A binder for this site on the anti-sigma F factor antagonist of Bacillota faces a mixed surface. Hydrophobic side chains on helices and loops lie among serines and charged groups. Covering the oily parts is generally favorable, but any polar group that loses its water in the process needs a new partner.

Target sequence: MEIDLKVIRNTLVVKISGELDLLVAEKLRREIDSKIQSQQVKNLVLNLEKVSFIDSSGLGVIIGRYKRMNAENGRMYIVGASPAVEKILIFSGINKLVPLYRSEQDIINI

Starting nanobody (VHH): QVQLVESGGGLVQAGGSLRLSCAASGFSLSDFDNHWYRQAPGKEREWVAAINPIGDLEHYADSVKGRFTISRDNAKNTVYLQMNSLKPEDTAVYYCNVQRLRDFEDVIHYWGQGTQVTVSS

The predicted pose of the binder on its target:
């Protein structure tokens, strides 16, 4: 499991590799919140292209970060979900809250 | 009371098989993700396998792919881990974990007490 965070202007891009599960969820939450608190983040992009699995703890982090971004008049996006991960996101209803794109380029060109 | 009880651990020779069970009481597993984790002596706890509530999405750590199979029987309120082709590296305490998203960031989760698996060479 690896987490990579990059801030470019007002966009925080978080790339996760491996399983987004109970063991990782708290670390991910803290690292995202630290960047949001320390920098002027208006866009949060979760890049899931190397994520093999998401459990309820991972879904909770996604929903919680959506609520935080929305409360601060920011935006959140998910990119790169595999078909299996996308199915999980749709079943949970996250796709109704957070737009899903195939790649980061799709967001930038919008 | 809510309980999650693992069973089926033990001592087995390399190449052998074991089937772990995780039986839930006091709640229904039907809405929970189920996970197996393991912790070898001197190492951090690591994820092994997961199955979604419906039972149609299964995921495995690379170290166990093709050898372990997670399954669930909602009628028996039980989740299983079939472990084949066991190696000494599989020696660990195996923990059952179940999770359900309740409200926003509020995740209900329960752990079992663990069951020891020892694989002799």
């Amino acid at each position: 499991m690896e987490i990579d965070l990059k801030v470019i202007r007002n966009t925080l891009v978080v790339k996760i590799s491996g399983e987004l599960d109970l063991l990782v969820a708290e670390k991910l939450r803290r690292e995202i919140d630290s960047k949001i608190q320390s920098q002027q983040v208006k866009n949060l992009v979760l890049n899931l292209e190397k994520v093999s699995f998401i459990d309820s703890s991972g879904l909770g982090v996604i929903i919680g970060r959506y609520k935080r971004m929305n409360a601060e008049n920011g935006r959140m996006y998910i990119v790169g979900a595999s078909p299996a991960v996308e199915k999980i996101l749709i079943f949970s209803g996250i796709n109704k809250l957070v737009p899903l794109y195939r790649s980061e380029q799709d967001i930038i060109n919008i | 009371q809510v309980q999650l009880v693992e069973s089926g651990g033990g001592l087995v020779q390399a190449g052998g098989s074991l089937r772990l069970s995780c039986a839930a009481s006091g709640f229904s597993l039907s809405d929970f993700d189920n996970h197996w984790y393991r912790q070898a002596p001197g190492k951090e706890r690591e994820w092994v396998a997961a199955i979604n509530p419906i039972g149609d999405l299964e995921h495995y750590a690379d170290s166990v792919k093709g050898r372990f199979t997670i399954s669930r029987d909602n009628a028996k309120n039980t989740v299983y881990l079939q472990m084949n082709s066991l190696k000494p590296e599989d020696t660990a305490v195996y923990y059952c974990n179940v999770q359900r998203l309740r409200d926003f960031e509020d995740v209900i989760h329960y752990w079992g007490q663990g069951t020891q698996v020892t694989v002799s060479s």

Numbering runs sequentially along each chain and follows no antibody scheme. Every mutation is in the binder, and each trial is built on and compared with the template, meaning the best design so far. The structures and binding effects are all computed estimates, which only experiments could confirm.

Problem 1. L57→V shortens a CDR2 side chain that rests against target K87. L101→D puts a charge in CDR3, where leucine lightly brushes target S56, L59, G60 and I63. How does the pair fare?

Solution. It is predicted to destabilize the complex severely, and the binder can no longer be placed reliably. A carboxylate may be costly beside this largely nonpolar stretch of helix, but the trial cannot separate the two mutations. Neither is kept.

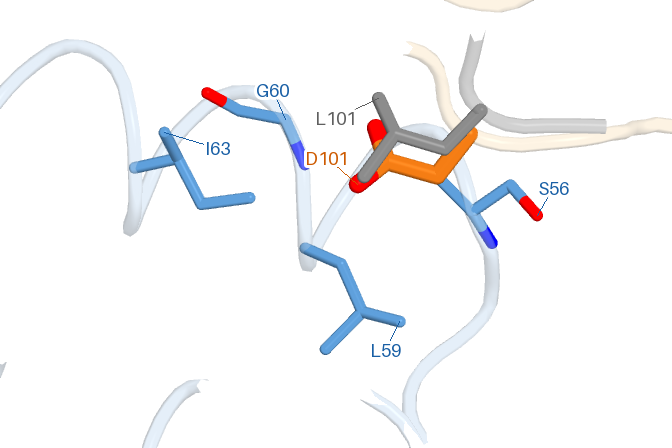
L101→D laid onto the template's pose, with the old side chain in gray, the new one in orange and target S56, L59, G60 and I63 in blue. Each close-up shows one of several predicted models, with close polar atoms joined by dashes; the text goes by what most predictions agree on, which may be fewer bonds.

Problem 2. In CDR1, D33 hydrogen-bonds to both the backbone and the side chain of target S56. What follows from D33→G?

Solution. The mutation is expected to reduce affinity greatly, so D33 stays. No dependable binding geometry emerges. Glycine has no side chain to accept those hydrogen bonds and may also loosen the loop, either of which could account for the loss.

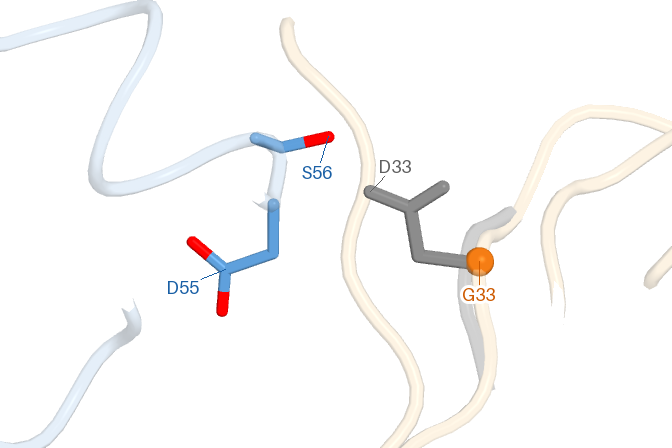
D33→G laid onto the template's pose, beside target D55 and S56.

Problem 3. L101→S, made alone, places a small, neutral, polar residue where the CDR3 leucine grazes target S56, L59, G60 and I63. What is the effect?

Solution. This variant is expected to be a far weaker binder and is discarded. Its position on the target is uncertain. Since serine adds no charge, the likely cost is the loss of leucine's nonpolar bulk, which may shield the helix or shape CDR3 more than its light contacts suggest.

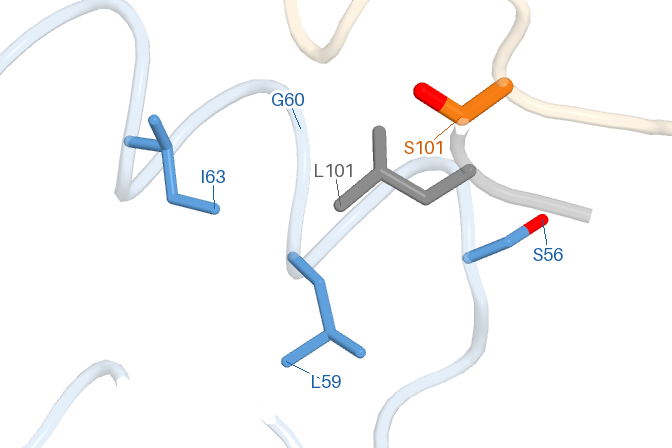
L101→S near target S56, L59, G60 and I63.

Problem 4. L101→E gives the same position, beside target L59 and I63, a longer side chain ending in a negative charge. How does it compare with leucine?

Solution. Glutamate underperforms badly in silico, with no trustworthy model of the complex, and L101 remains. Length alone apparently cannot stand in for a branched hydrocarbon.

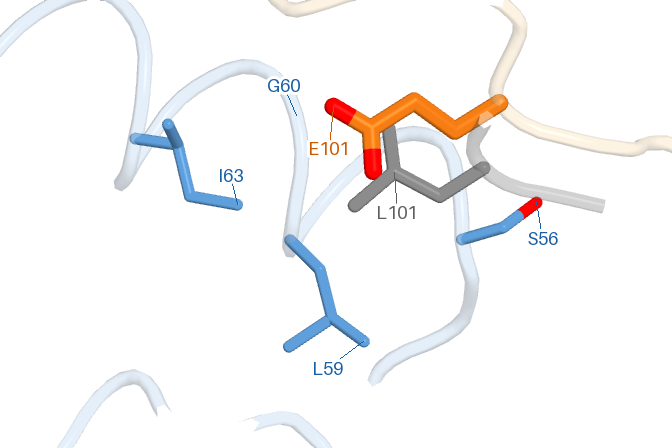
L101→E near target S56, L59, G60 and I63.

Problem 5. Q99 in CDR3 lies against target D55 and hydrogen-bonds to it, as well as to the side chain and backbone of target S57. What does Q99→H do?

Solution. Histidine is expected to hurt, though less than the preceding mutations, and is not adopted. Its contacts cannot be assigned with confidence. A rigid ring probably cannot present its donor and acceptor where this polar patch needs them.

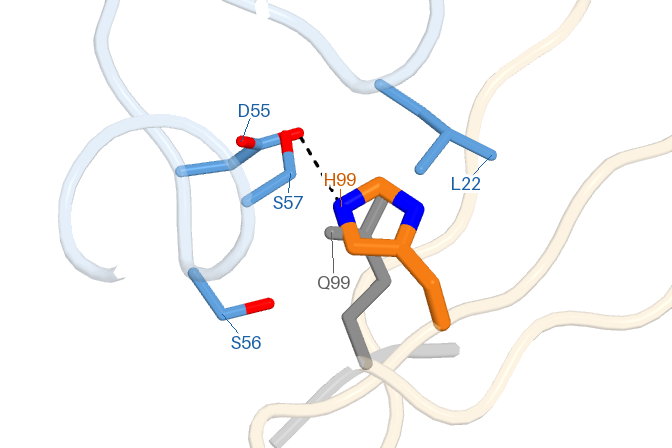
Q99→H with target L22, D55, S56 and S57.

Problem 6. R100→S and L101→S shrink neighboring CDR3 residues. R100 only skims target S56, while L101 lightly meets the helix from target S56 to I63. What happens when both change?

Solution. A large drop in affinity is expected, and the template is unchanged. The modelling settles on no clear binding mode. L101→S fares similarly by itself, so this trial says little about R100, except that serine there offers no rescue.

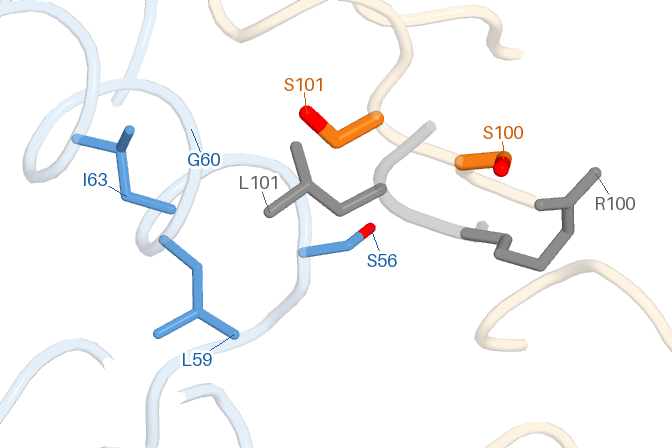
R100→S and L101→S beside target S56, L59, G60 and I63.

Problem 7. N52 in CDR2 makes no lasting contact with the target. What comes of N52→I, which exchanges its amide for a branched hydrocarbon?

Solution. The mutation is predicted to stabilize the complex and enters the template. I52 nestles against target F53 and I88, so burial of hydrophobic surface is the likely gain. Elsewhere, binder Q99 shifts its packing from target D55 to L22, and binder D33 now lies near the like charge of target D55.

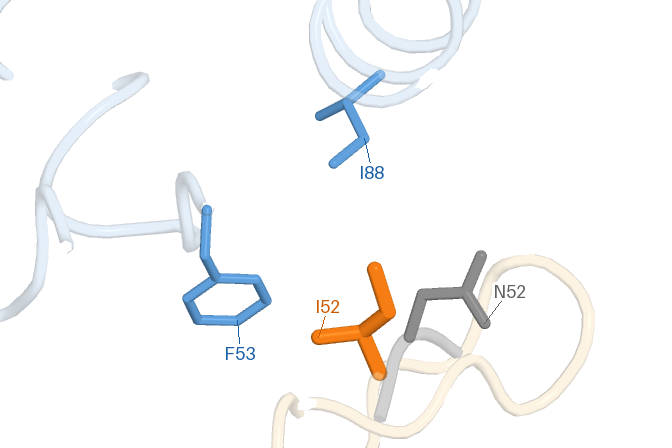
N52→I with target F53 and I88.

Problem 8. The ring of F104 in CDR3 leans on target I63 and K67. Does adding a hydroxyl through F104→Y matter?

Solution. Predicted affinity is essentially unchanged, and the template keeps phenylalanine. Tyrosine meets the same residues, while binder Q99 loses touch with target L22. The hydroxyl finds no hydrogen-bond partner on the target, which may be why it adds nothing.

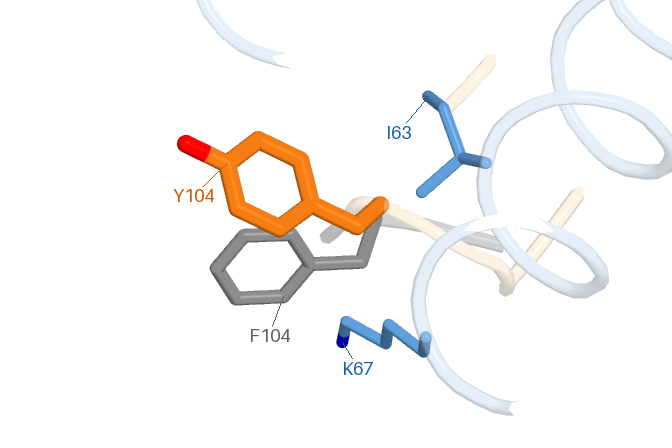
F104→Y with target I63 and K67.

Problem 9. Binder I54, in CDR2, sits against target F91. How does the design respond to an aromatic ring here, I54→F?

Solution. It performs about as well as the template in silico, and I54 is retained. The new phenylalanine makes no steady target contact, which suggests that touching target F91 contributes little at this stage.

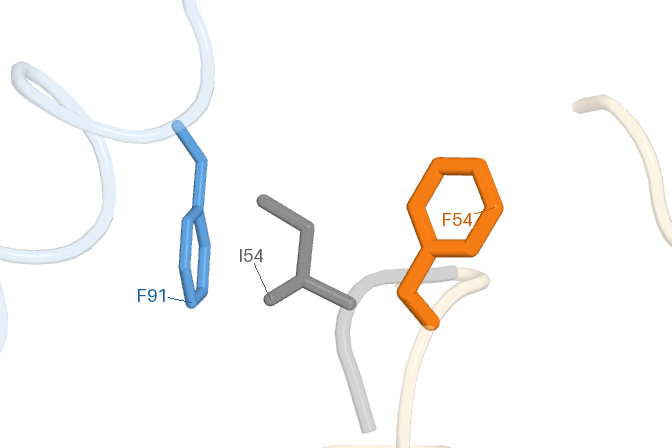
I54→F beside target F91.

Problem 10. Q99 now touches target L22 and hydrogen-bonds to target D55 and S57. Q99→N keeps the amide but shortens its reach by one carbon. What is the result?

Solution. Asparagine is expected to enhance affinity and is carried forward. N99 bonds to target D55 and the S57 backbone, giving up target L22 and the S57 side chain, while binder L101 settles against target S56. Taken with the histidine result, this suggests that a compact amide fits best, perhaps because it has less flexibility to lose than glutamine and less bulk than a ring.

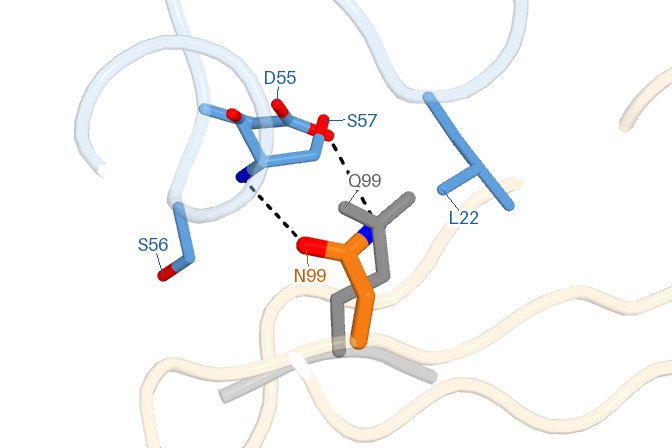
Q99→N with target L22, D55, S56 and S57.

Problem 11. D33→N neutralizes the CDR1 residue that hydrogen-bonds to target S56 and lies against negatively charged target D55. F104→Q replaces the CDR3 ring touching target I63. How do they fare together?

Solution. They are expected to hurt a great deal, leaving no credible bound arrangement, and both are dropped. Easing the charge repulsion may not repay the loss of an oxygen that accepts hydrogen bonds, a reading consistent with D33→G. However, F104→Q could also contribute.

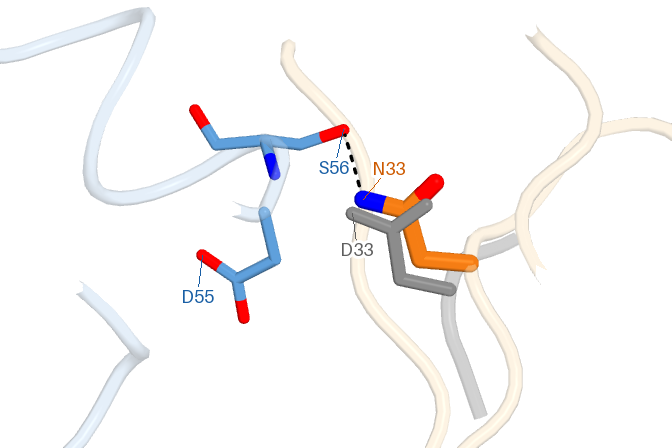
D33→N beside target D55 and S56.

Problem 12. H109, near the end of CDR3, contacts target L22. What does trimming it with H109→A do?

Solution. The predicted effect is neutral, so histidine stays. Alanine still reaches target L22, suggesting that the ring is dispensable. Elsewhere, binder E105 gains a salt bridge to target R65, and binder N99 loses its bond to the target S57 backbone.

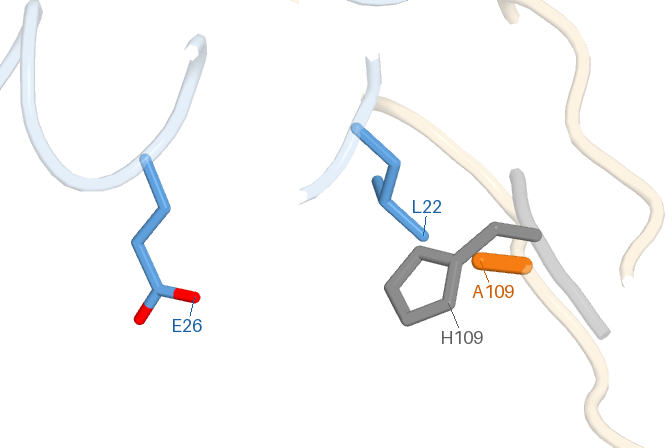
H109→A with target L22 and E26.

Problem 13. H35 in CDR1 touches target F53 and D55 and hydrogen-bonds to the latter. H59 in CDR2 also rests on target F53. What is the outcome of H35→R with H59→M?

Solution. The combination is predicted to destabilize the complex strongly and is set aside. Its contacts remain unresolved. Although arginine complements aspartate in charge, it may be too long for the space histidine fills. The methionine's share of the loss is unknown.

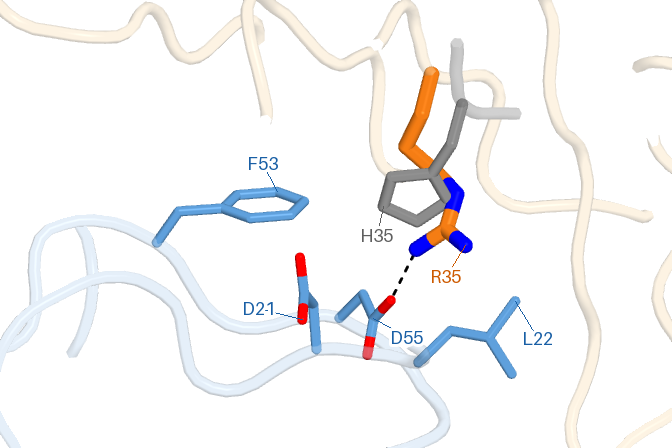
H35→R with target D21, L22, F53 and D55.

Problem 14. H59→N changes that same CDR2 neighbor of target F53, while L101→F enlarges the CDR3 residue lying against target S56. Which way does predicted binding move?

Solution. The variant is expected to be a weaker binder, and the template stands. N59 still meets target F53 and adds a hydrogen bond to the target S52 backbone. F101 contacts target G60 and I63, and binder L57 reaches target I88, but binder F104 loses target I63. The larger ring might crowd CDR3, although these contacts neither clearly explain the decline nor single out one mutation.

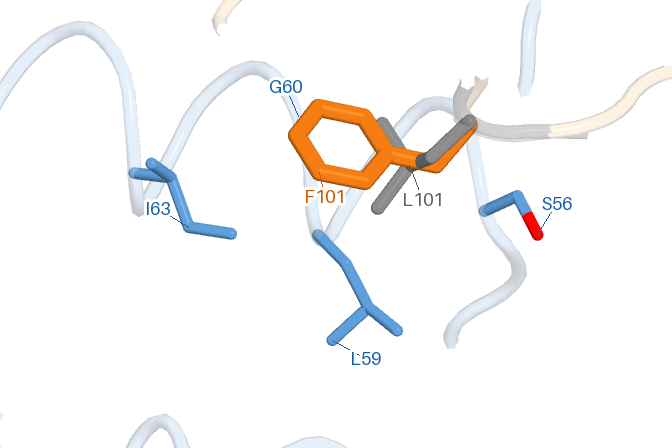
L101→F near target S56, L59, G60 and I63.

Problem 15. In CDR3, E105→G removes a side chain that lies against target G64, and I108→E adds a charge at a position with no persistent target contact. What do they do together?

Solution. The pair outperforms the template in silico, and both mutations are kept. G105 only brushes target G60, I63 and K67, and E108 makes no steady contact. Binder L101 moves from target S56 onto L59 and I63, while binder F104 leaves target I63. Glycine may let the loop seat its leucine on a more hydrophobic surface, but neither mutation is tested alone.

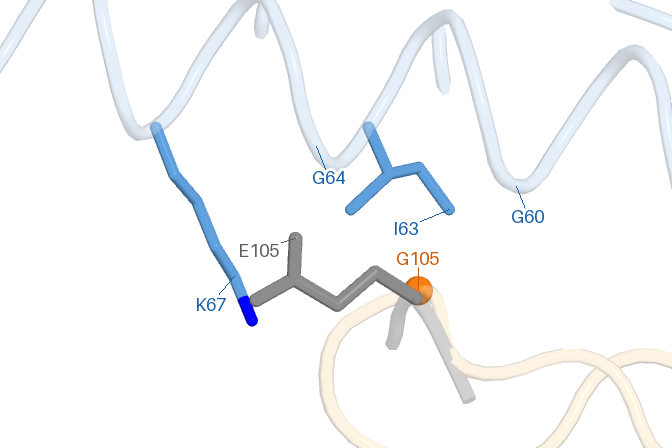
E105→G with target G60, I63, G64 and K67.

Problem 16. L29→I alters a CDR1 residue with no regular target contact, and H109→A again trims the CDR3 neighbor of target L22. How does this template respond?

Solution. No appreciable change in affinity is expected, and neither mutation is retained. I29 also lacks a steady contact, and A109 still touches target L22, in line with the earlier sign that a small side chain suffices there.

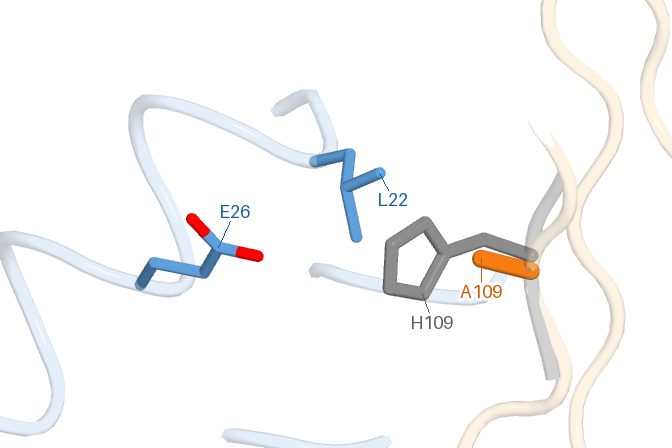
H109→A beside target L22 and E26.

Problem 17. E58 in CDR2 has no stable partner on the target. What is the effect of removing its charge with E58→T?

Solution. The variant is level with the template in silico, so E58 remains. Threonine does not engage the target either, which probably explains the indifference.

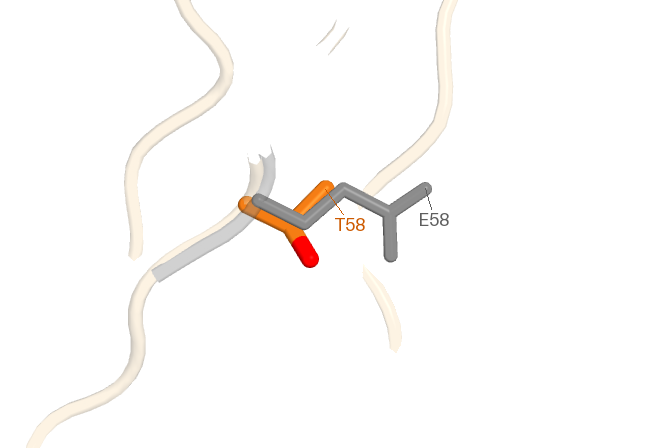
E58→T, with no target residue close enough to be drawn.

Problem 18. L57→S replaces a CDR2 leucine that now lacks a steady target contact. F104→G removes a CDR3 side chain from a residue that rests against target K67 and hydrogen-bonds to it through its own backbone. What follows?

Solution. Together the mutations are expected to help, and they join the template. G104 preserves the backbone bond to target K67, while binder S57 has no lasting contact. Binder I54 gains packing against target I88, and framework Y37 loses packing against target D21. The ring is apparently unnecessary in this setting, and smaller residues may let the loops settle more comfortably, though the credit cannot be divided.

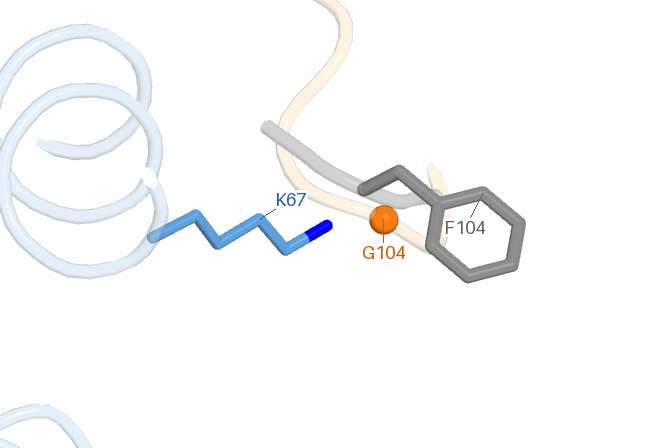
F104→G beside target K67.

The best design overall carries N52→I, L57→S, Q99→N, F104→G, E105→G and I108→E. It is expected to be a far stronger binder than the starting nanobody, and its interface is modelled with confidence.

Final sequence: QVQLVESGGGLVQAGGSLRLSCAASGFSLSDFDNHWYRQAPGKEREWVAAIIPIGDSEHYADSVKGRFTISRDNAKNTVYLQMNSLKPEDTAVYYCNVNRLRDGGDVEHYWGQGTQVTVSS

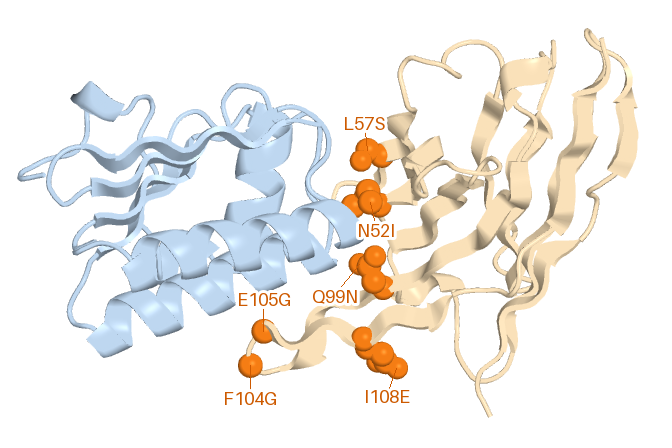
The whole final complex, with the target in pale blue, the binder in pale orange and the side chains that differ from the start as orange spheres.

For this target, the predictions favor a closely fitted polar center with hydrophobic contacts around it. At the center, binder D33 hydrogen-bonds to target S56, while binder H35 and N99 bond to target D55. Aspartate is favored at position 33 despite the nearby like charge, and a short amide is preferred at 99.

Around this center, target F53 is covered by binder W47, A50, I52 and H59, with a branched hydrocarbon favored over an amide at 52. Binder I54 meets target I88 and F91, and leucine at 101 covers target L59 and I63. The framework contributes too, as Y37 bonds to target D21 and touches L23, and W111 lies against target L22 and L23. Target K67 is held by the binder's backbone, and glycines at 104 and 105 are favored in the combinations tried.

The predictions argue most clearly against serine or an acid at binder position 101, glycine at 33 and histidine at 99. Asparagine at 33, arginine at 35 and phenylalanine at 101 also warrant caution, although each is seen only alongside another mutation.